The target is a glutathione S-transferase family protein from Stappiaceae.

Target sequence: MSDPFKPDPDRLCLYGSFDSANLVVRFVLEELGLDYRFIAVDRAVRANKTPEFLKLNPQGLLPVLADPDLSEPVFETAAIILYLADKAQGLAPPFTSPERGRLLTWLFYLSNTLHADLRISFRPERYVADEAARWHLISGLEGRLIQAFDQLESAFERSGGLYVLGAEPSIVDFYAATCARWYQLYPEPKAFNRSAWPRLTAMIAKLQTRPAVIRAREMEQIPGPAFLDPQRPAIDPAALTGI

Starting binder: SLEEEFREIKANADEITLESRQALIQAYGLAKVAGKATPEIKELFDQIVSTPGARRVYKERYALADASGSTDI

Backbone model:
């Protein structure tokens, strides 16, 4: 039987589904100008749980990046975008930079705190069976999400520029902006508190005008704008199989 | 006050809107992280989320998550 998830021998392969964590990776790939193939993994039919996909990531999770230059695929959104930034020498201060620690701090804050809390708030039934307990979980997570955006807002006090690390965007900005997008959309529409988070809002407003962001959202059939007052992908389910 | 707001929401629980639900979730969540979710506020929250209106609204939220298709952030 053919392997629908066999990576290309000569370019990067990104495995994902539209408007999922792989969207952060796509923004980074497009901004770095890297050549890649997107390989759709349809969770609705549990394609991520097949033996063929589990060879790429035994956890059955997305995103996954396959690179011909590596002996094995990379998973974890933060690991993938850090790998790509270092590979392409862009969107991150280099390892030897005095700013490297600040990059890592906010990258892992996004991965371990903000993104994790968003995922739980989206699908609380994966964690708690009792309906009344889910309300407590969702409410507690909303308080934590607001505190996380407050922390991101405070990071701009030491930035010296429009972006989290300064005058130039980094992988942290794309990740934070995408988290802000998901906060407003999943599972239900929710306003982004621009008055509480003015510098984060200003960064996101500028970031969404970049050609790489426009290309990436159009590839995933996401109506503009990407990050402020966003919309879900406008996709016919049948069209997902042709990507 | 927060207690007064929760009593009003409880009185109208079968007519909870998207906006009032989001306000309830946010207000209680902020109270919890600030250490200000008193036993009285918690009891009101428990009473609100046990109503038929709150159960209906939760099912709508869950249906919106299901409608996301293959999306998994």

Every structure and outcome here comes from computation, and none from measurement.

We begin with p.Leu64Tyr, taking the starting binder as the reference. Provided this swap is present, the binder's hold is predicted to loosen. Leu64, in binder helix 4, rests against target Glu188 and hydrogen-bonds through its backbone to target Arg232. Tyrosine leans on Arg232 but loses both original interactions, and binder Ala65 loses its contacts too.

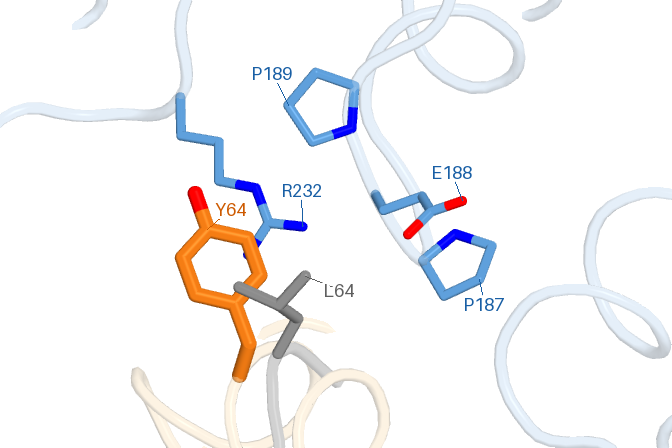
Here is p.Leu64Tyr, old side chain gray and new orange, with target residues including Glu188 and Arg232 in blue. These views use one predicted model apiece and draw its polar contacts as dashes; the text goes by what most predictions agree on, which may be fewer bonds.

Of the reference and the p.Tyr28Lys candidate, the better predicted binder is the reference, by far. Tyr28, in binder helix 2, lies against target His136. The lysine version cannot be placed reliably on the target, so we can only suspect that the ring is missed.

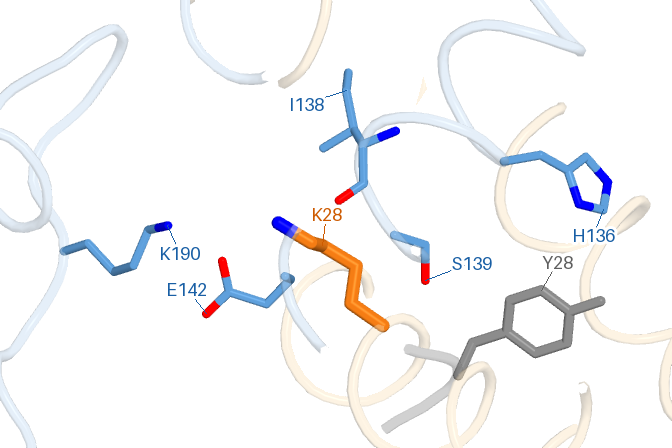
The p.Tyr28Lys candidate is overlaid on the reference pose, near target His136 and Ser139.

Next, p.Leu30Ala + p.Arg61Leu seems to diminish predicted affinity. Alanine scarcely reaches target Ile146, which binder Leu30 covers, while the new Leu61 keeps arginine's contacts with target Pro187 and Glu188. Lost hydrophobic surface or lost positive charge could be responsible; we cannot separate them.

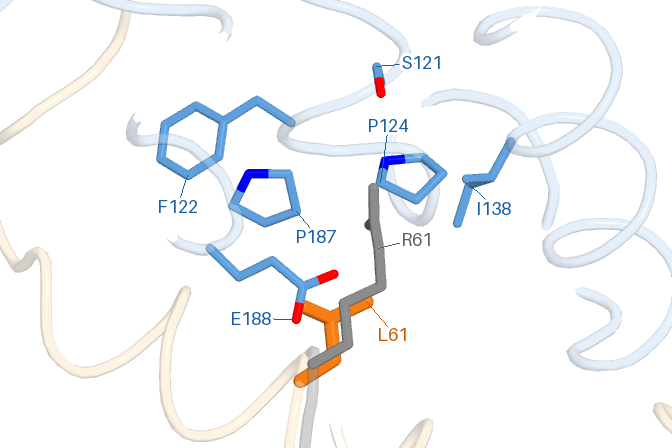
We see p.Arg61Leu near target Pro187 and Glu188.

Computed against the reference, p.Val49Tyr is negative for binding. Val49, in binder helix 3, touches target Trp135. Tyrosine keeps that contact, reaches target Ala132 and hydrogen-bonds to the backbone of target Glu131. However, binder Val57 leaves Trp135 and binder Leu64 loses its hydrogen bond, suggesting that the ring displaces other contacts.

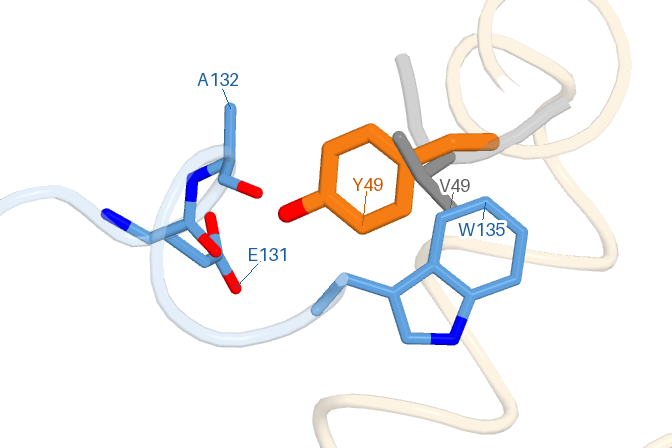
This is p.Val49Tyr beside target Glu131, Ala132 and Trp135.

The swap p.Lys59Tyr makes predicted binding much weaker. Lys59, in binder helix 4, only grazes target Glu131, and the candidate has no dependable bound structure. Losing a charge attraction may matter, but so faint a contact hardly explains the drop.

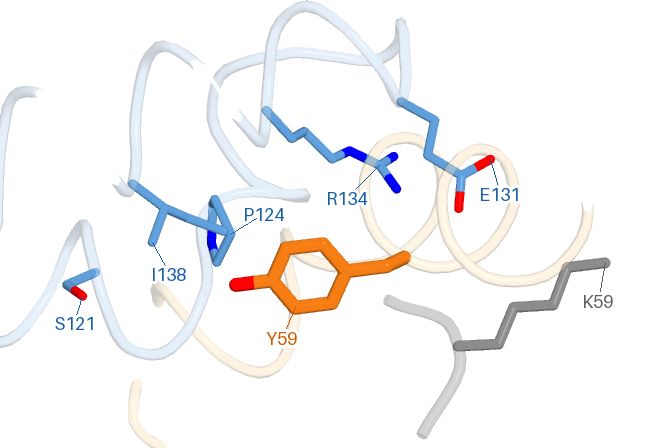
The p.Lys59Tyr candidate is overlaid on the reference pose, near target Glu131 and Arg134.

Built from the reference, the p.Gln26Arg candidate is predicted to be much the stronger binder. In binder helix 2, glutamine lies against target Glu142 and Ile146; arginine keeps only Ile146. The contacts don't explain the gain, though a positive charge near Glu142 plausibly helps. This becomes the reference.

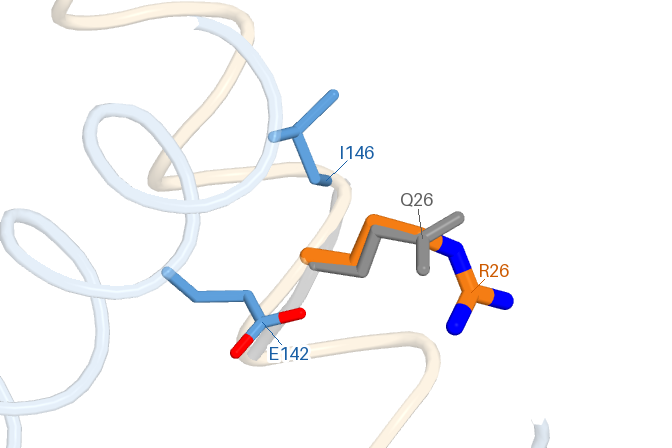
Here p.Gln26Arg appears with target Glu142 and Ile146.

With p.Lys32Leu present, the binder's hold is expected to stay about the same. Binder Lys32 brushes target His136 and Gly140, and leucine brushes only Gly140. Several contacts with target Ser139 disappear elsewhere, apparently at little cost. We keep lysine.

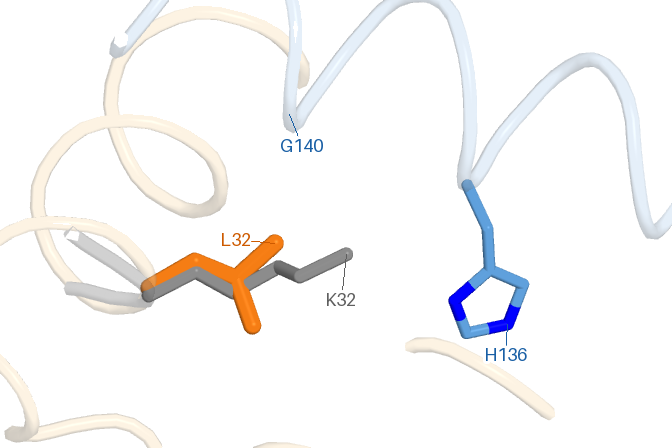
We see p.Lys32Leu near target His136 and Gly140.

Between the reference and p.Leu64Arg, the better modelled binder is the reference. Arginine still touches target Glu188, but forms no salt bridge despite the opposite charges, and leucine's backbone hydrogen bond to target Arg232 is gone. Repulsion from that arginine may contribute.

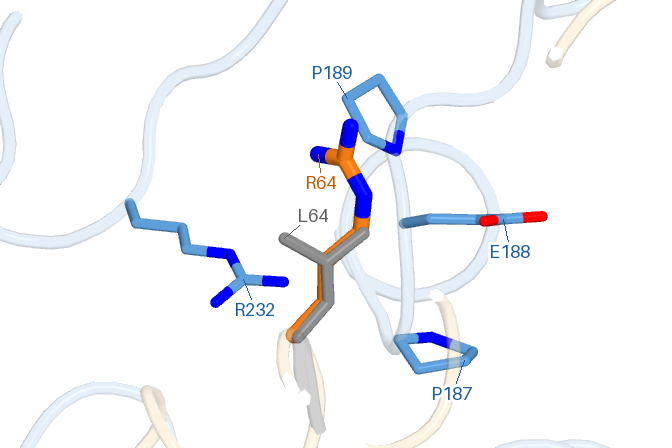
This is p.Leu64Arg beside target Glu188 and Arg232.

Now p.Tyr28Ala seems to diminish computed affinity sharply. Binder Tyr28 here contacts target His136 and Ser139, whereas alanine hardly reaches Ser139. Binder Ile25 and Gly29 also lose their backbone hydrogen bonds to that serine. Together with the lysine result, this suggests that the ring helps seat helix 2.

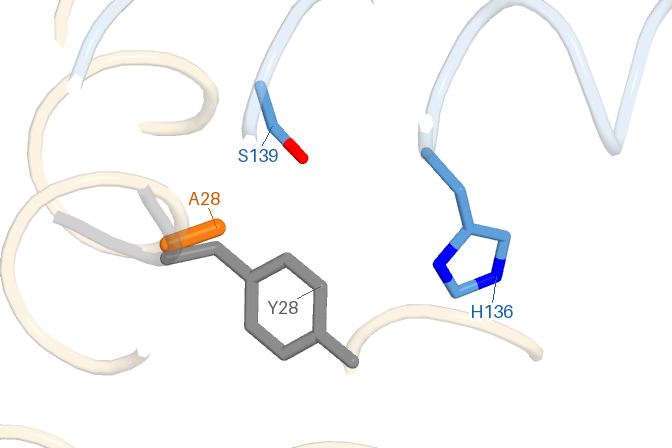
Here p.Tyr28Ala appears with target His136 and Ser139.

Computing p.Asp46His + p.Tyr62Glu against the reference gives a positive outcome for binding. Histidine, in binder helix 3, preserves aspartate's hydrogen bond to target His136. In helix 4, glutamate replaces tyrosine's packing against target Glu125 with a normally unfavorable pairing of like charges. Meanwhile, binder Ala54 gains a backbone hydrogen bond to target Trp135. Neither swap can be credited alone, and both enter the reference.

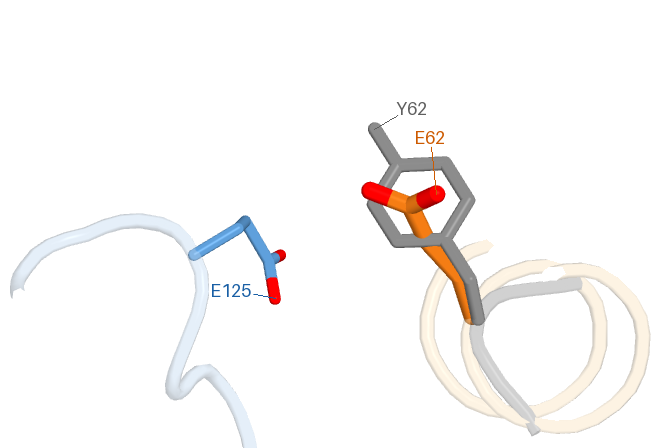
We see p.Tyr62Glu beside target Glu125.

On this background, p.Leu64Tyr makes predicted binding weaker. This time tyrosine retains leucine's contacts with target Glu188 and Arg232 and adds target Pro189. Losses appear elsewhere, including binder Ala54's hydrogen bond and binder Lys59's salt bridge to target Glu131. Perhaps side chains larger than leucine shift the fit.

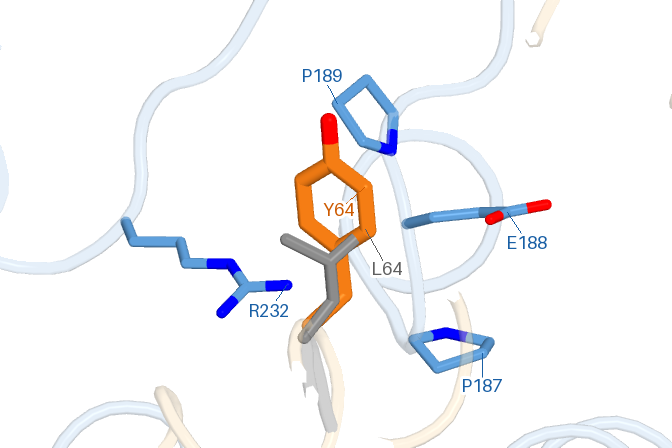
This is p.Leu64Tyr with target Glu188, Pro189 and Arg232.

The p.Ser70Asp candidate, made from the reference, is predicted to be neither stronger nor weaker. In the binder's tail, aspartate trades serine's hydrogen bond to target Asp42 for a nearby like charge. Bonds to target Ser17 and the backbone of target Arg43 and Ala44 persist, which may explain the tolerance. Serine stays.

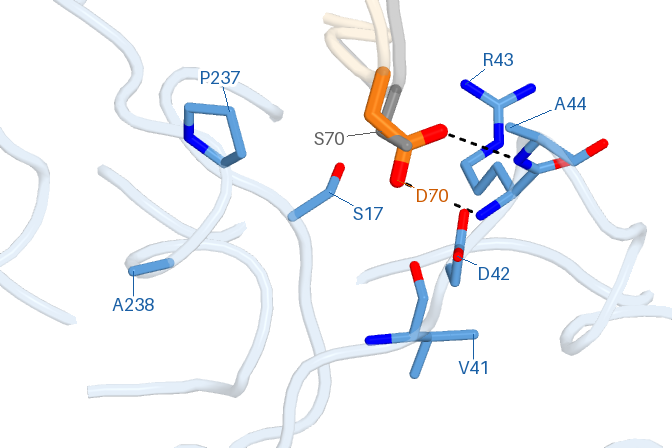
Here p.Ser70Asp appears among target Ser17, Asp42, Arg43 and Ala44.

Provided p.Leu30Lys is present, the modelled grip holds steady. Lysine lies against target Ile146 as leucine does, probably using the hydrocarbon stretch of its side chain. The reference is unchanged.

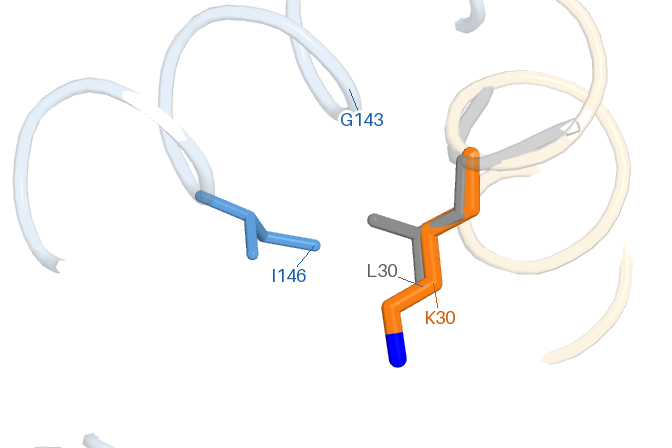
We see p.Leu30Lys near target Gly143 and Ile146.

Of the reference and p.Ile25Tyr + p.Ser70Tyr, the better predicted binder is the reference. Binder Tyr25 keeps isoleucine's contacts and adds a hydrogen bond to target Glu188. Binder Tyr70 gives up serine's bonds to target Asp42, Arg43 and Ala44, settling against target Phe18, Pro233 and Leu240. That exchange may be costly, but either swap could be responsible.

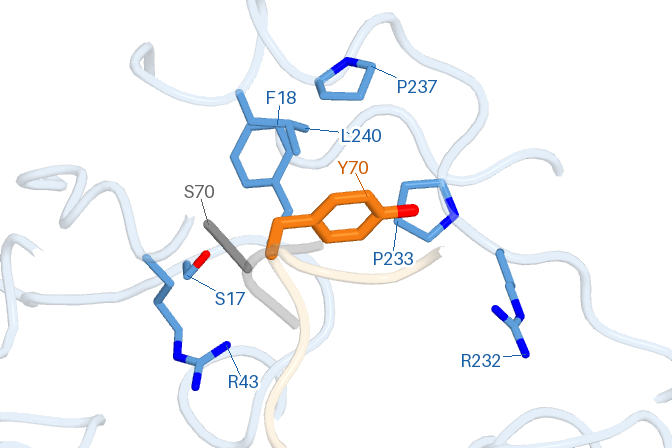
This is p.Ser70Tyr with target Phe18, Arg43, Pro233 and Leu240.

The pair p.Tyr58Ala + p.Ile73Leu seems to diminish modelled affinity greatly. Binder Tyr58 spans target Pro124, Arg134, Trp135 and Ile138 and hydrogen-bonds to target Glu125; alanine touches only target Glu131. At the binder's tip, leucine keeps all of isoleucine's partners. The missing ring is the likelier cause, though neither swap is tested alone.

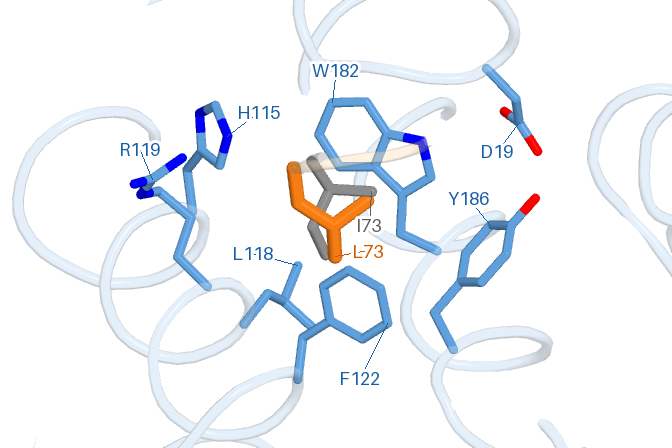
Here p.Ile73Leu appears among target Leu118, Phe122, Trp182 and Tyr186.

Computed against the reference, p.Arg21Met is positive for binding. In binder helix 2, arginine touches target Trp135 and forms a salt bridge with target Glu188. Methionine keeps only the tryptophan contact, and its flexible, nonpolar chain may suit that ring better. We carry it forward.

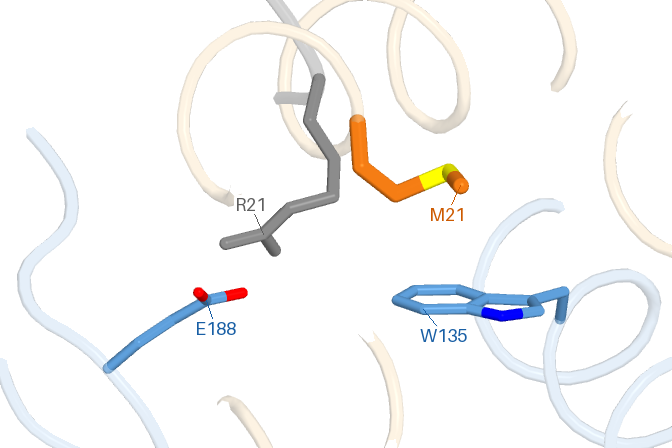
We see p.Arg21Met beside target Trp135 and Glu188.

The best design overall therefore carries p.Arg21Met + p.Gln26Arg + p.Asp46His + p.Tyr62Glu, and is predicted to bind far better than the start.

Final binder: SLEEEFREIKANADEITLESMQALIRAYGLAKVAGKATPEIKELFHQIVSTPGARRVYKEREALADASGSTDI

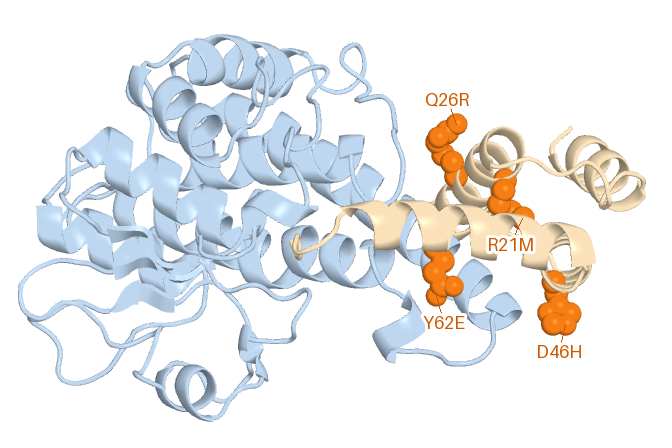
The final complex shows the target in pale blue, the binder in pale orange and the changed side chains as orange spheres.

So what does this target want? The predictions favor nonpolar and aromatic side chains around target Trp135, supplied by binder Met21, Ile25, Phe45, Val49, Val57 and Tyr58. They favor binder Arg26 near target Glu142, binder Lys59 opposite target Glu131, and binder His46 and Glu62 taken together. They also favor leucine at binder position 64 and tyrosine at 28, although that ring makes no clear contact in the final model.

In the modelled tail, binder Asp72 pairs with target Arg43, Arg119 and Arg126, while binder Ile73 nestles among target Leu118, Phe122, Trp182 and Tyr186. The binder tolerates lysine at 30, leucine at 32 and aspartate at 70. The predictions argue against removing its rings at 28 and probably 58, putting tyrosine at 49 or 59, and enlarging 64, even when the larger side chain gains contacts of its own.